Editing a Minibinder Against CGI121

The target was CGI121, a subunit of the EKC/KEOPS complex from Cantharellales fungi, possibly represented here by a single domain. Its binding site lay mostly along one helix, bordered by loops near the N-terminus and mid-chain, and by a helix near the C-terminus.

Target sequence: MLSSHYKFFPPELSHVHIALFTNVQNAPELRSRLIKASTMEGEEGEKEREAVNFAFVDAAPITSLLHLQTAIQQATLASTDGALRTKTVHSEILWALNSSNNISESIKRFGVSDSSKSLFAVRVSGPEHFVDDVLASMKAVVQGEEIPLEALSEITDWPLVCKFRTTQPL

Starting binder, 64 residues: MSERDKRVIPIASDLIEKLKEMKKTESPEVVRENALHILHFIIRESKDNPEYRYLIRELAKIAR

Modelled complex:
Amino acid sequence: MLSSHYKFFPPELSHVHIALFTNVQNAPELRSRLIKASTMEGEEGEKEREAVNFAFVDAAPITSLLHLQTAIQQATLASTDGALRTKTVHSEILWALNSSNNISESIKRFGVSDSSKSLFAVRVSGPEHFVDDVLASMKAVVQGEEIPLEALSEITDWPLVCKFRTTQPL
Amino acid sequence: MSERDKRVIPIASDLIEKLKEMKKTESPEVVRENALHILHFIIRESKDNPEYRYLIRELAKIAR
């Protein structure tokens, strides 16, 4: 897992944790859990939203760690400025990964799908979340194997990247 | 310079430096694809500040 500190952002948004998972077994269940958590009411809903309070990003269309980091910085900037287009900084990462202004397309292209086999888990937080606790929380949600971020070069689906490029306006 | 530009310009500059490091080890195709992601960020965040035009020119040099 990569952990970074960014002094330009408010303390509550100043830490970023990125982990890469492969051999993901629970993508359909995770996708359903995220959808359900977004609409659950009361204290139970708040607890569930915190339990899954990450960005989960399909690794296949991600061209490099820099692609993902660029989107994270854009999402954190939008949160800092009170200009989120989506509900949270984590959902904003999905929007920022896509070149279009279509939120639904961004979630479809970069979010968890029923067929996702490799996922990034991203947490934007304050300093109170210790690295080992963040990773343990990610592992509690994603049923897969954590691998080095450098392994992304073996996962990226360049035909898929090309398909998305040819269907996006600039 | 606005308070927003004080965040955006350093962020964009840091991303461009990371792209320069990537260029040392990655194929030109990978470098160009990632330059486009940074360009998209700058375009979304750009204002009438000449520094954004400078950053776009730096990206074009790297992605050549």

The central helix of the site presented Leu66, His67, Thr70, Gln74 and Leu77 to the binder's first two helices. Each candidate was made from the template, meaning the best design up to that point, and was compared with it. All structures and binding outcomes described here were computed, and none came from an experiment.

1. When F41I was applied, predicted binding weakened sharply. Phe41, on binder helix 2, had rested against the target's Thr70, Gln74 and Leu77, whereas isoleucine reached only Gln74. The shorter, branched side chain probably could not cover the surface spanned by the flat ring. The starting design remained the template.

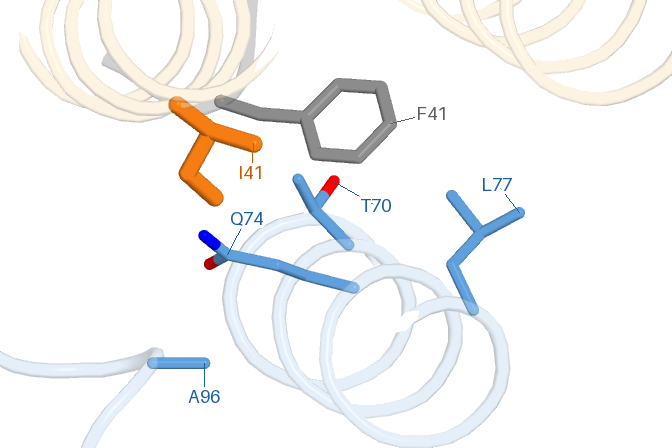
F41I is shown with the old side chain in gray, the new one in orange, and target Thr70, Gln74, Leu77 and Ala96 in blue. Each close-up shows one of several predicted models, with close polar atoms joined by dashes; the text counts only contacts that most of the models share.

2. For L19E with F41P, the prediction was that binding fell steeply. Binder Leu19, on helix 1, had touched target Leu66, but this candidate could not be placed reliably, so its new contacts were unknown. A charge at a hydrophobic contact and a proline within a helix were both plausible causes. Neither edit was kept.

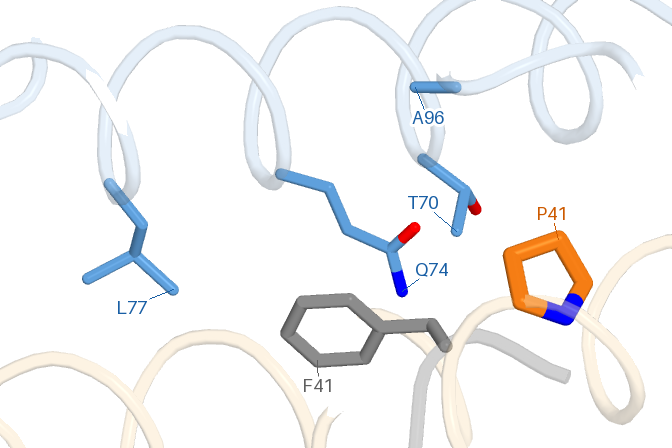
F41P is shown beside target Thr70, Gln74, Leu77 and Ala96.

3. The verdict on L19G with E45R was much poorer predicted binding, and the pair was discarded. Glycine scarcely reached target Leu66. On helix 2, arginine preserved the contact of binder Glu45 with target Leu77 but lost its hydrogen bond to Gln74. Binder Asn34 also lost its hydrogen bonds to target Thr63 and Ser64, suggesting a disturbance beyond the edited positions.

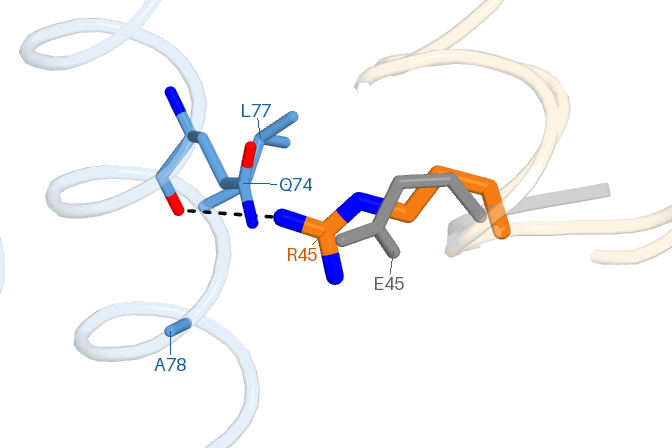
E45R appears with target Gln74, Leu77 and Ala78.

4. The variant with I11A and E45A roughly paralleled the template in modelled binding and did not replace it. On helix 1, binder Ala11 touched target Phe8 in place of Phe9 and Gln73. Binder Ala45 lost the hydrogen bond to target Gln74 and only grazed Leu77. Neither original side chain seemed essential, although the edits could have offset each other.

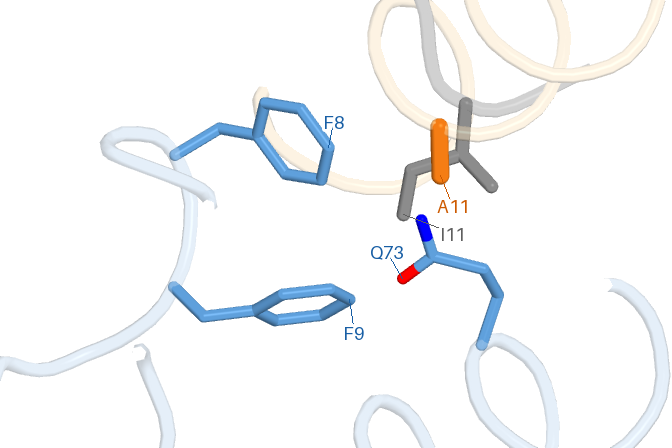
I11A is drawn near target Phe8, Phe9 and Gln73.

5. H37L with F41T greatly weakened predicted binding, and the template stood. Binder His37, on helix 2, had formed hydrogen bonds to target Thr63 and His67, which a leucine side chain cannot do. Threonine also offered far less surface than the ring at binder position 41. No dependable complex emerged to show which loss mattered.

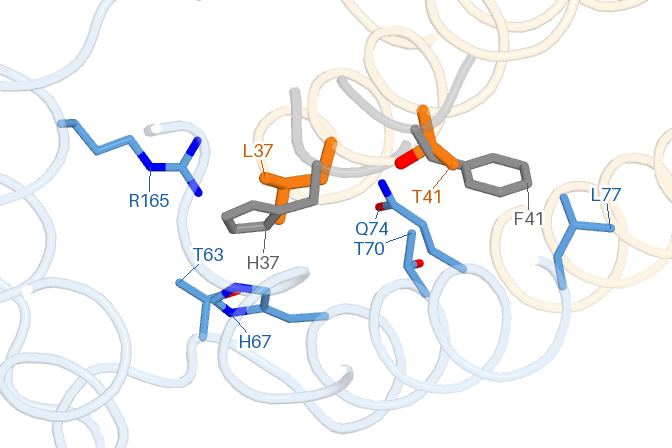
H37L and F41T are shown among target Thr63, His67, Thr70, Gln74 and Leu77.

6. N34L with H37E was predicted to be highly detrimental to binding and was rejected. Both positions lay on binder helix 2, where they had supplied hydrogen bonds to the target's patch of Thr63, Ser64 and His67. The candidate's position on the target was uncertain, so damage to this polar network was only an inference.

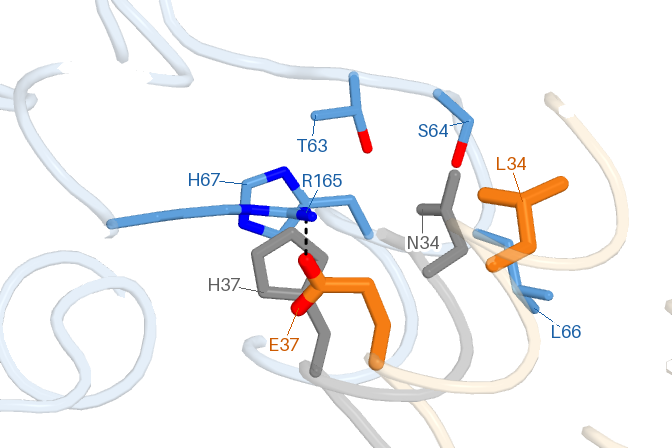
N34L and H37E appear beside target Thr63, Ser64, Leu66 and His67.

7. When V30Y was applied, binding was expected to persist about unchanged. On binder helix 2, tyrosine retained valine's contact with target Trp158 and added a hydrogen bond to the Thr63 backbone. However, binder Glu33 lost contact with target Thr63 and Val161, and binder His37 lost its hydrogen bond to target His67. Gains and losses may have cancelled, and valine stayed.

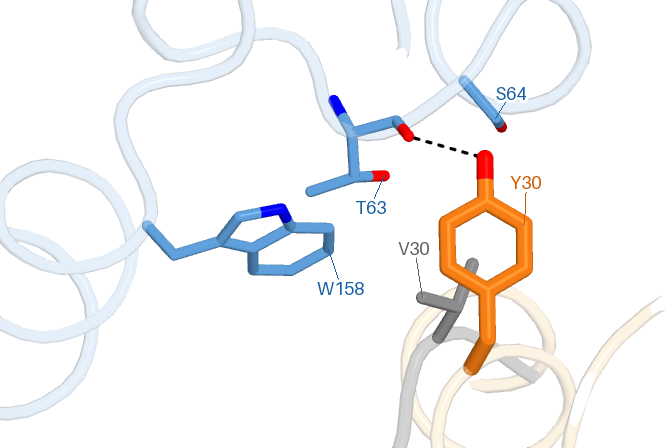
V30Y is shown with target Thr63, Ser64 and Trp158.

8. For H40Q with F41Y, computed binding was far down, and neither edit was retained. On binder helix 2, Gln40 still touched target Ser99 but lacked histidine's hydrogen bond to its backbone. Binder Tyr41 met target Thr70 and Gln74 but missed Leu77. The added hydroxyl may have shifted the ring, though its effect could not be separated from that of H40Q.

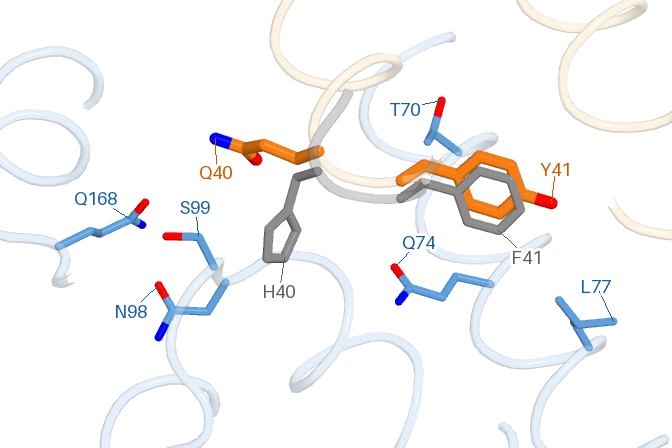
H40Q and F41Y are drawn with target Thr70, Gln74, Leu77 and Ser99.

9. The verdict on N34L alone was much poorer predicted binding. Leucine lay against target Ser64, Leu66 and His67, but could not reproduce asparagine's hydrogen bonds to Thr63 and Ser64. Covering polar groups without giving them partners is costly, and that cost probably outweighed the new packing. The template kept Asn34.

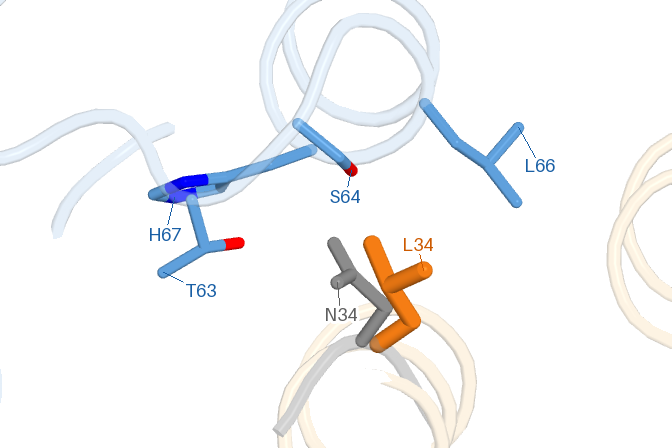
N34L is shown beside target Thr63, Ser64, Leu66 and His67.

10. The A63V variant outperformed the template in predicted binding and became the new template. Binder position 63 lay on helix 3, where neither alanine nor valine made lasting contact with the target. Contacts at that position therefore did not explain the gain, although valine might have steadied the binder's own fold.

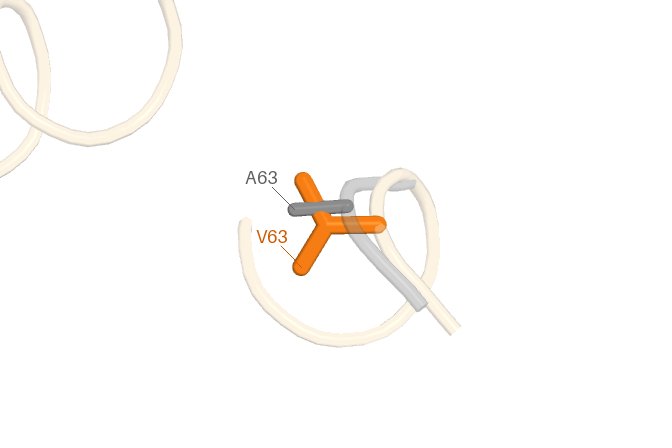
A63V is shown with no target residue near enough to be drawn.

11. N34Y with R44N severely weakened modelled binding and was set aside. In the template, Arg44 on helix 2 touched target Trp95 and formed hydrogen bonds to Gln74, Asn101 and the backbone of Ala96, Asn98 and Ser100. Asparagine was probably too short for this role, and tyrosine may have crowded the site of binder Asn34. No reliable bound structure was available to check either idea.

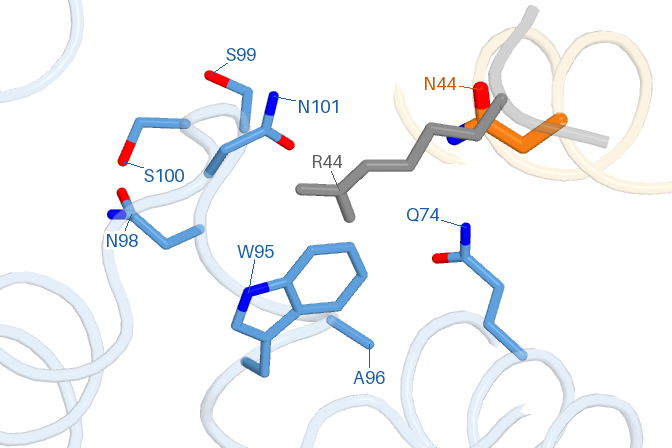
R44N appears with target Gln74, Trp95, Ala96, Asn98, Ser100 and Asn101.

12. R44D with E45K was expected to be strongly detrimental to binding, so the template was unchanged. Binder Asp44 lost arginine's network and merely brushed target Gln74. Binder Lys45, despite its reversed charge, kept both the hydrogen bond to target Gln74 and the contact with Leu77. This pointed to position 44 as the likelier cause.

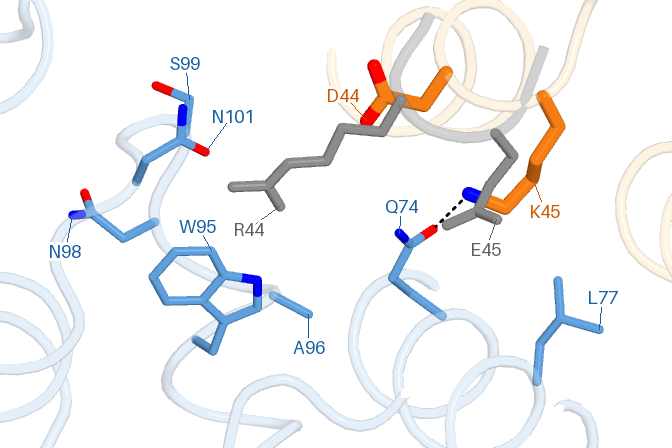
R44D and E45K are shown near target Gln74, Leu77, Trp95 and Asn98.

13. When R4I and F41M were applied, predicted binding weakened greatly, and both were dropped. Binder Ile4, on helix 1, lay against target Asp81, which arginine had hardly reached. Binder Met41 contacted target Thr70 and Gln74 but, like isoleucine and tyrosine before it, missed Leu77. That shared loss suggested why phenylalanine suited the position, although R4I could also have contributed.

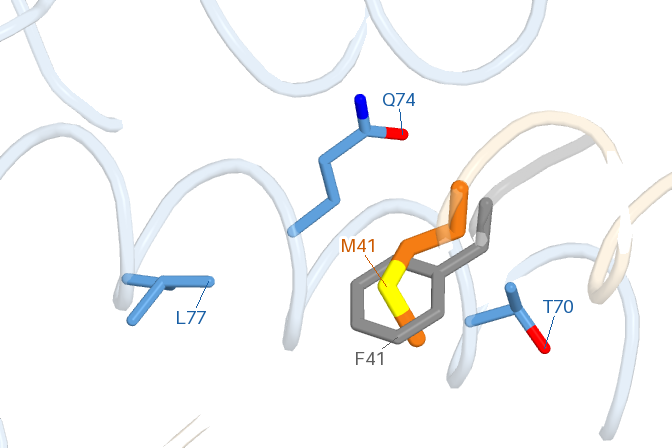
F41M is drawn beside target Thr70, Gln74 and Leu77.

14. For L36F, the prediction was that binding fell. Leucine on binder helix 2 had touched target Arg165, and phenylalanine extended this contact to Ser99 and Leu170. Elsewhere, binder Arg7 parted from target Leu77, and binder Glu45 lost its hydrogen bond to target Gln74. The larger ring may have altered how the binder sat, and it was not adopted.

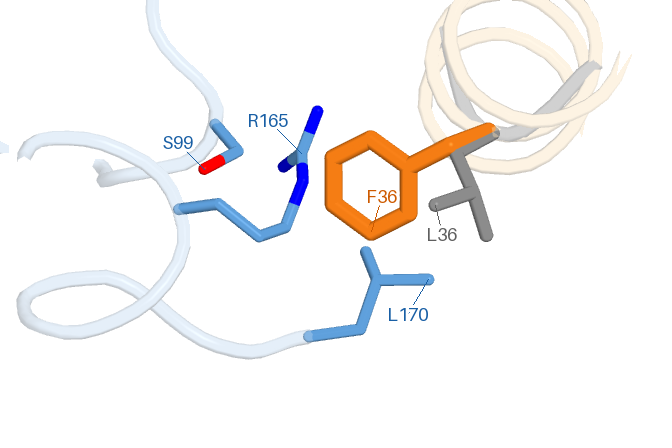
L36F appears with target Ser99, Arg165 and Leu170.

15. The verdict on R44I was far poorer computed binding. Isoleucine made only glancing contact with target Gln74, and the binder's His40 and Glu45 lost their hydrogen bonds as well. This single edit supported the inference that the template relied on arginine's reach and hydrogen-bond donors near the target loop around Asn98. Arginine was retained.

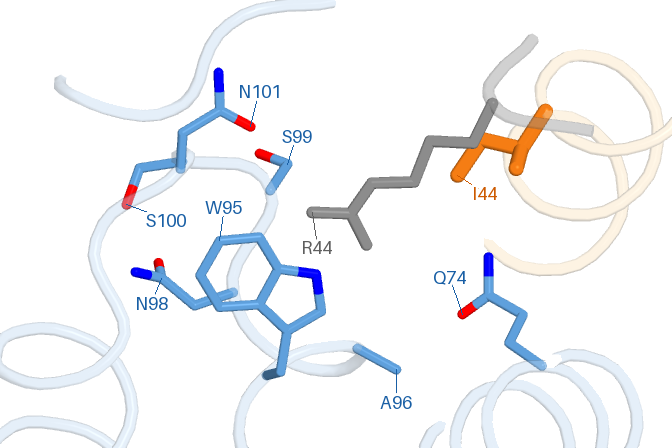
R44I is shown among target Gln74, Trp95, Ala96, Asn98, Ser100 and Asn101.

16. The variant with E33D and N34L underperformed the template by a wide margin in predicted binding and was discarded. On helix 2, binder Asp33 kept the salt bridge to target Arg165 and formed a hydrogen bond to Thr63, but no longer touched Trp158 or Val161. Binder Leu34 again removed asparagine's hydrogen bonds, which, judging from candidate 9, could have accounted for the decline.

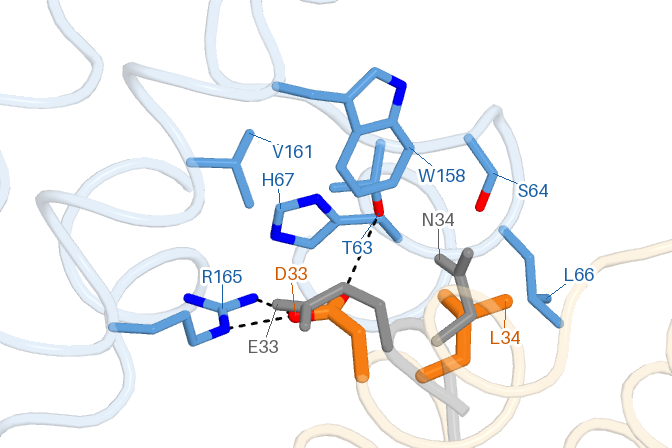
E33D and N34L are drawn with target Thr63, Ser64, His67, Trp158 and Arg165.

17. L19A weakened predicted binding and was not carried forward. Alanine on binder helix 1 almost lost contact with target Leu66, as glycine had, and binder Arg44 lost its hydrogen bond to target Gln74. Because alanine suits helices well, lost hydrophobic packing was a likelier explanation than a poor tendency to form helix.

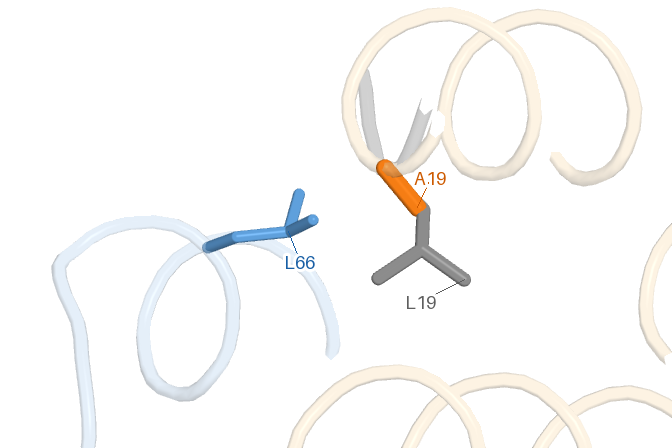
L19A is shown next to target Leu66.

18. P10L with H40M was predicted to be beneficial for binding, and both edits entered the template. Binder Pro10, on helix 1, had made no persistent target contact, whereas leucine reached target Phe8. The binder's Arg7 and Ile11 also gained contacts with target Phe9 and Phe8, respectively. Binder Met40 stayed against target Ser99 without the backbone hydrogen bond. Replacing proline may have regularized the helix and helped cover the aromatic loop, but neither edit was tested alone.

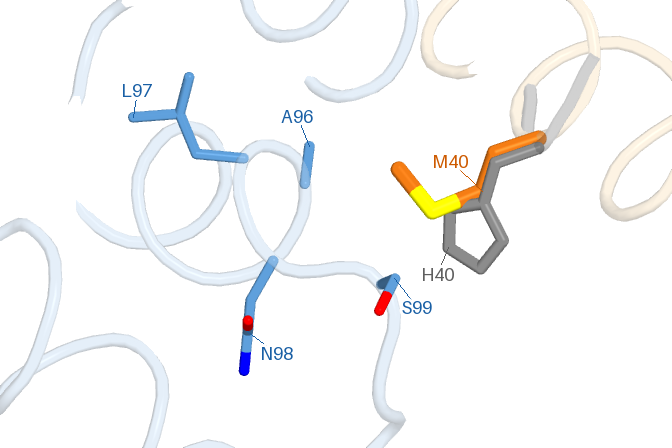
H40M appears beside target Ala96, Leu97, Asn98 and Ser99.

19. When I9V and V30L were applied, predicted binding strengthened, and both were kept. Binder position 9, on helix 1, had no consistent target contact before or after. Binder Leu30 touched target Thr63 as well as Trp158. Binder Asn34 gained contact with target Leu66 but lost its hydrogen bond to Thr63, while binder Arg44 parted from target Trp95 and Ala96. Leucine's longer reach was a plausible benefit, though an indirect effect of I9V could not be excluded.

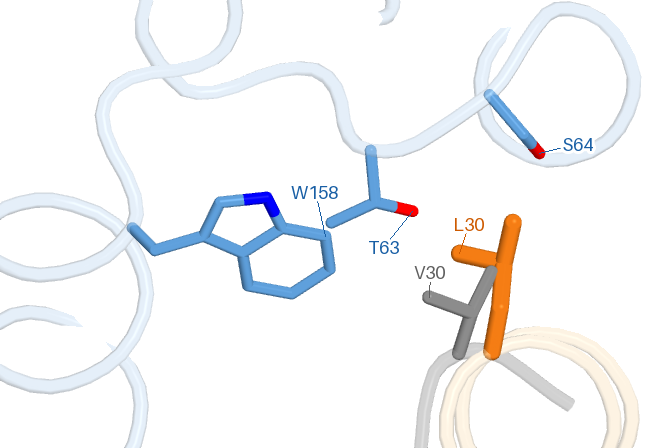
V30L is shown with target Thr63, Ser64 and Trp158.

The best design overall was candidate 19, which carried I9V, P10L, V30L, H40M and A63V. Its predicted binding was far better than that of the starting design, and its interface was modelled with confidence.

Final binder: MSERDKRVVLIASDLIEKLKEMKKTESPELVRENALHILMFIIRESKDNPEYRYLIRELAKIVR

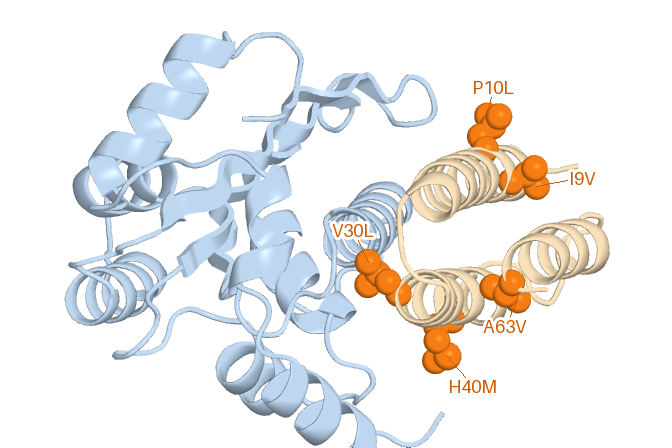
The whole final complex is shown with the target in pale blue, the binder in pale orange, and side chains that differ from the start as orange spheres.

Taken together, the predictions favored a helix 2 that matched both the nonpolar and the polar parts of the site. Binder position 41 did best as phenylalanine, lying across target Gln74 and Leu77. Binder position 34 did best as asparagine, a small polar residue that retained hydrogen bonds to target Ser64 and the His67 backbone. Binder Glu33 paired with target Arg165, and binder His37 lay against target His67, although neither was edited alone. Arginine was strongly preferred at binder position 44 when tested, but it was not among the final design's steady contacts, so its role there was uncertain.

Around this center, the predictions favored medium-sized hydrophobic side chains: binder Leu19 against target Leu66 and, on the evidence of paired edits, binder Leu10 against target Phe8 and binder Leu30 against target Thr63 and Trp158. Valine at binder position 63 helped from outside the interface. The changes to avoid in the binder were replacing Phe41, making position 34 hydrophobic, shortening Arg44, shrinking Leu19 and enlarging Leu36 to phenylalanine. Added contact alone did not ensure better predicted binding, particularly where it displaced the hydrogen bonds near target Ser64.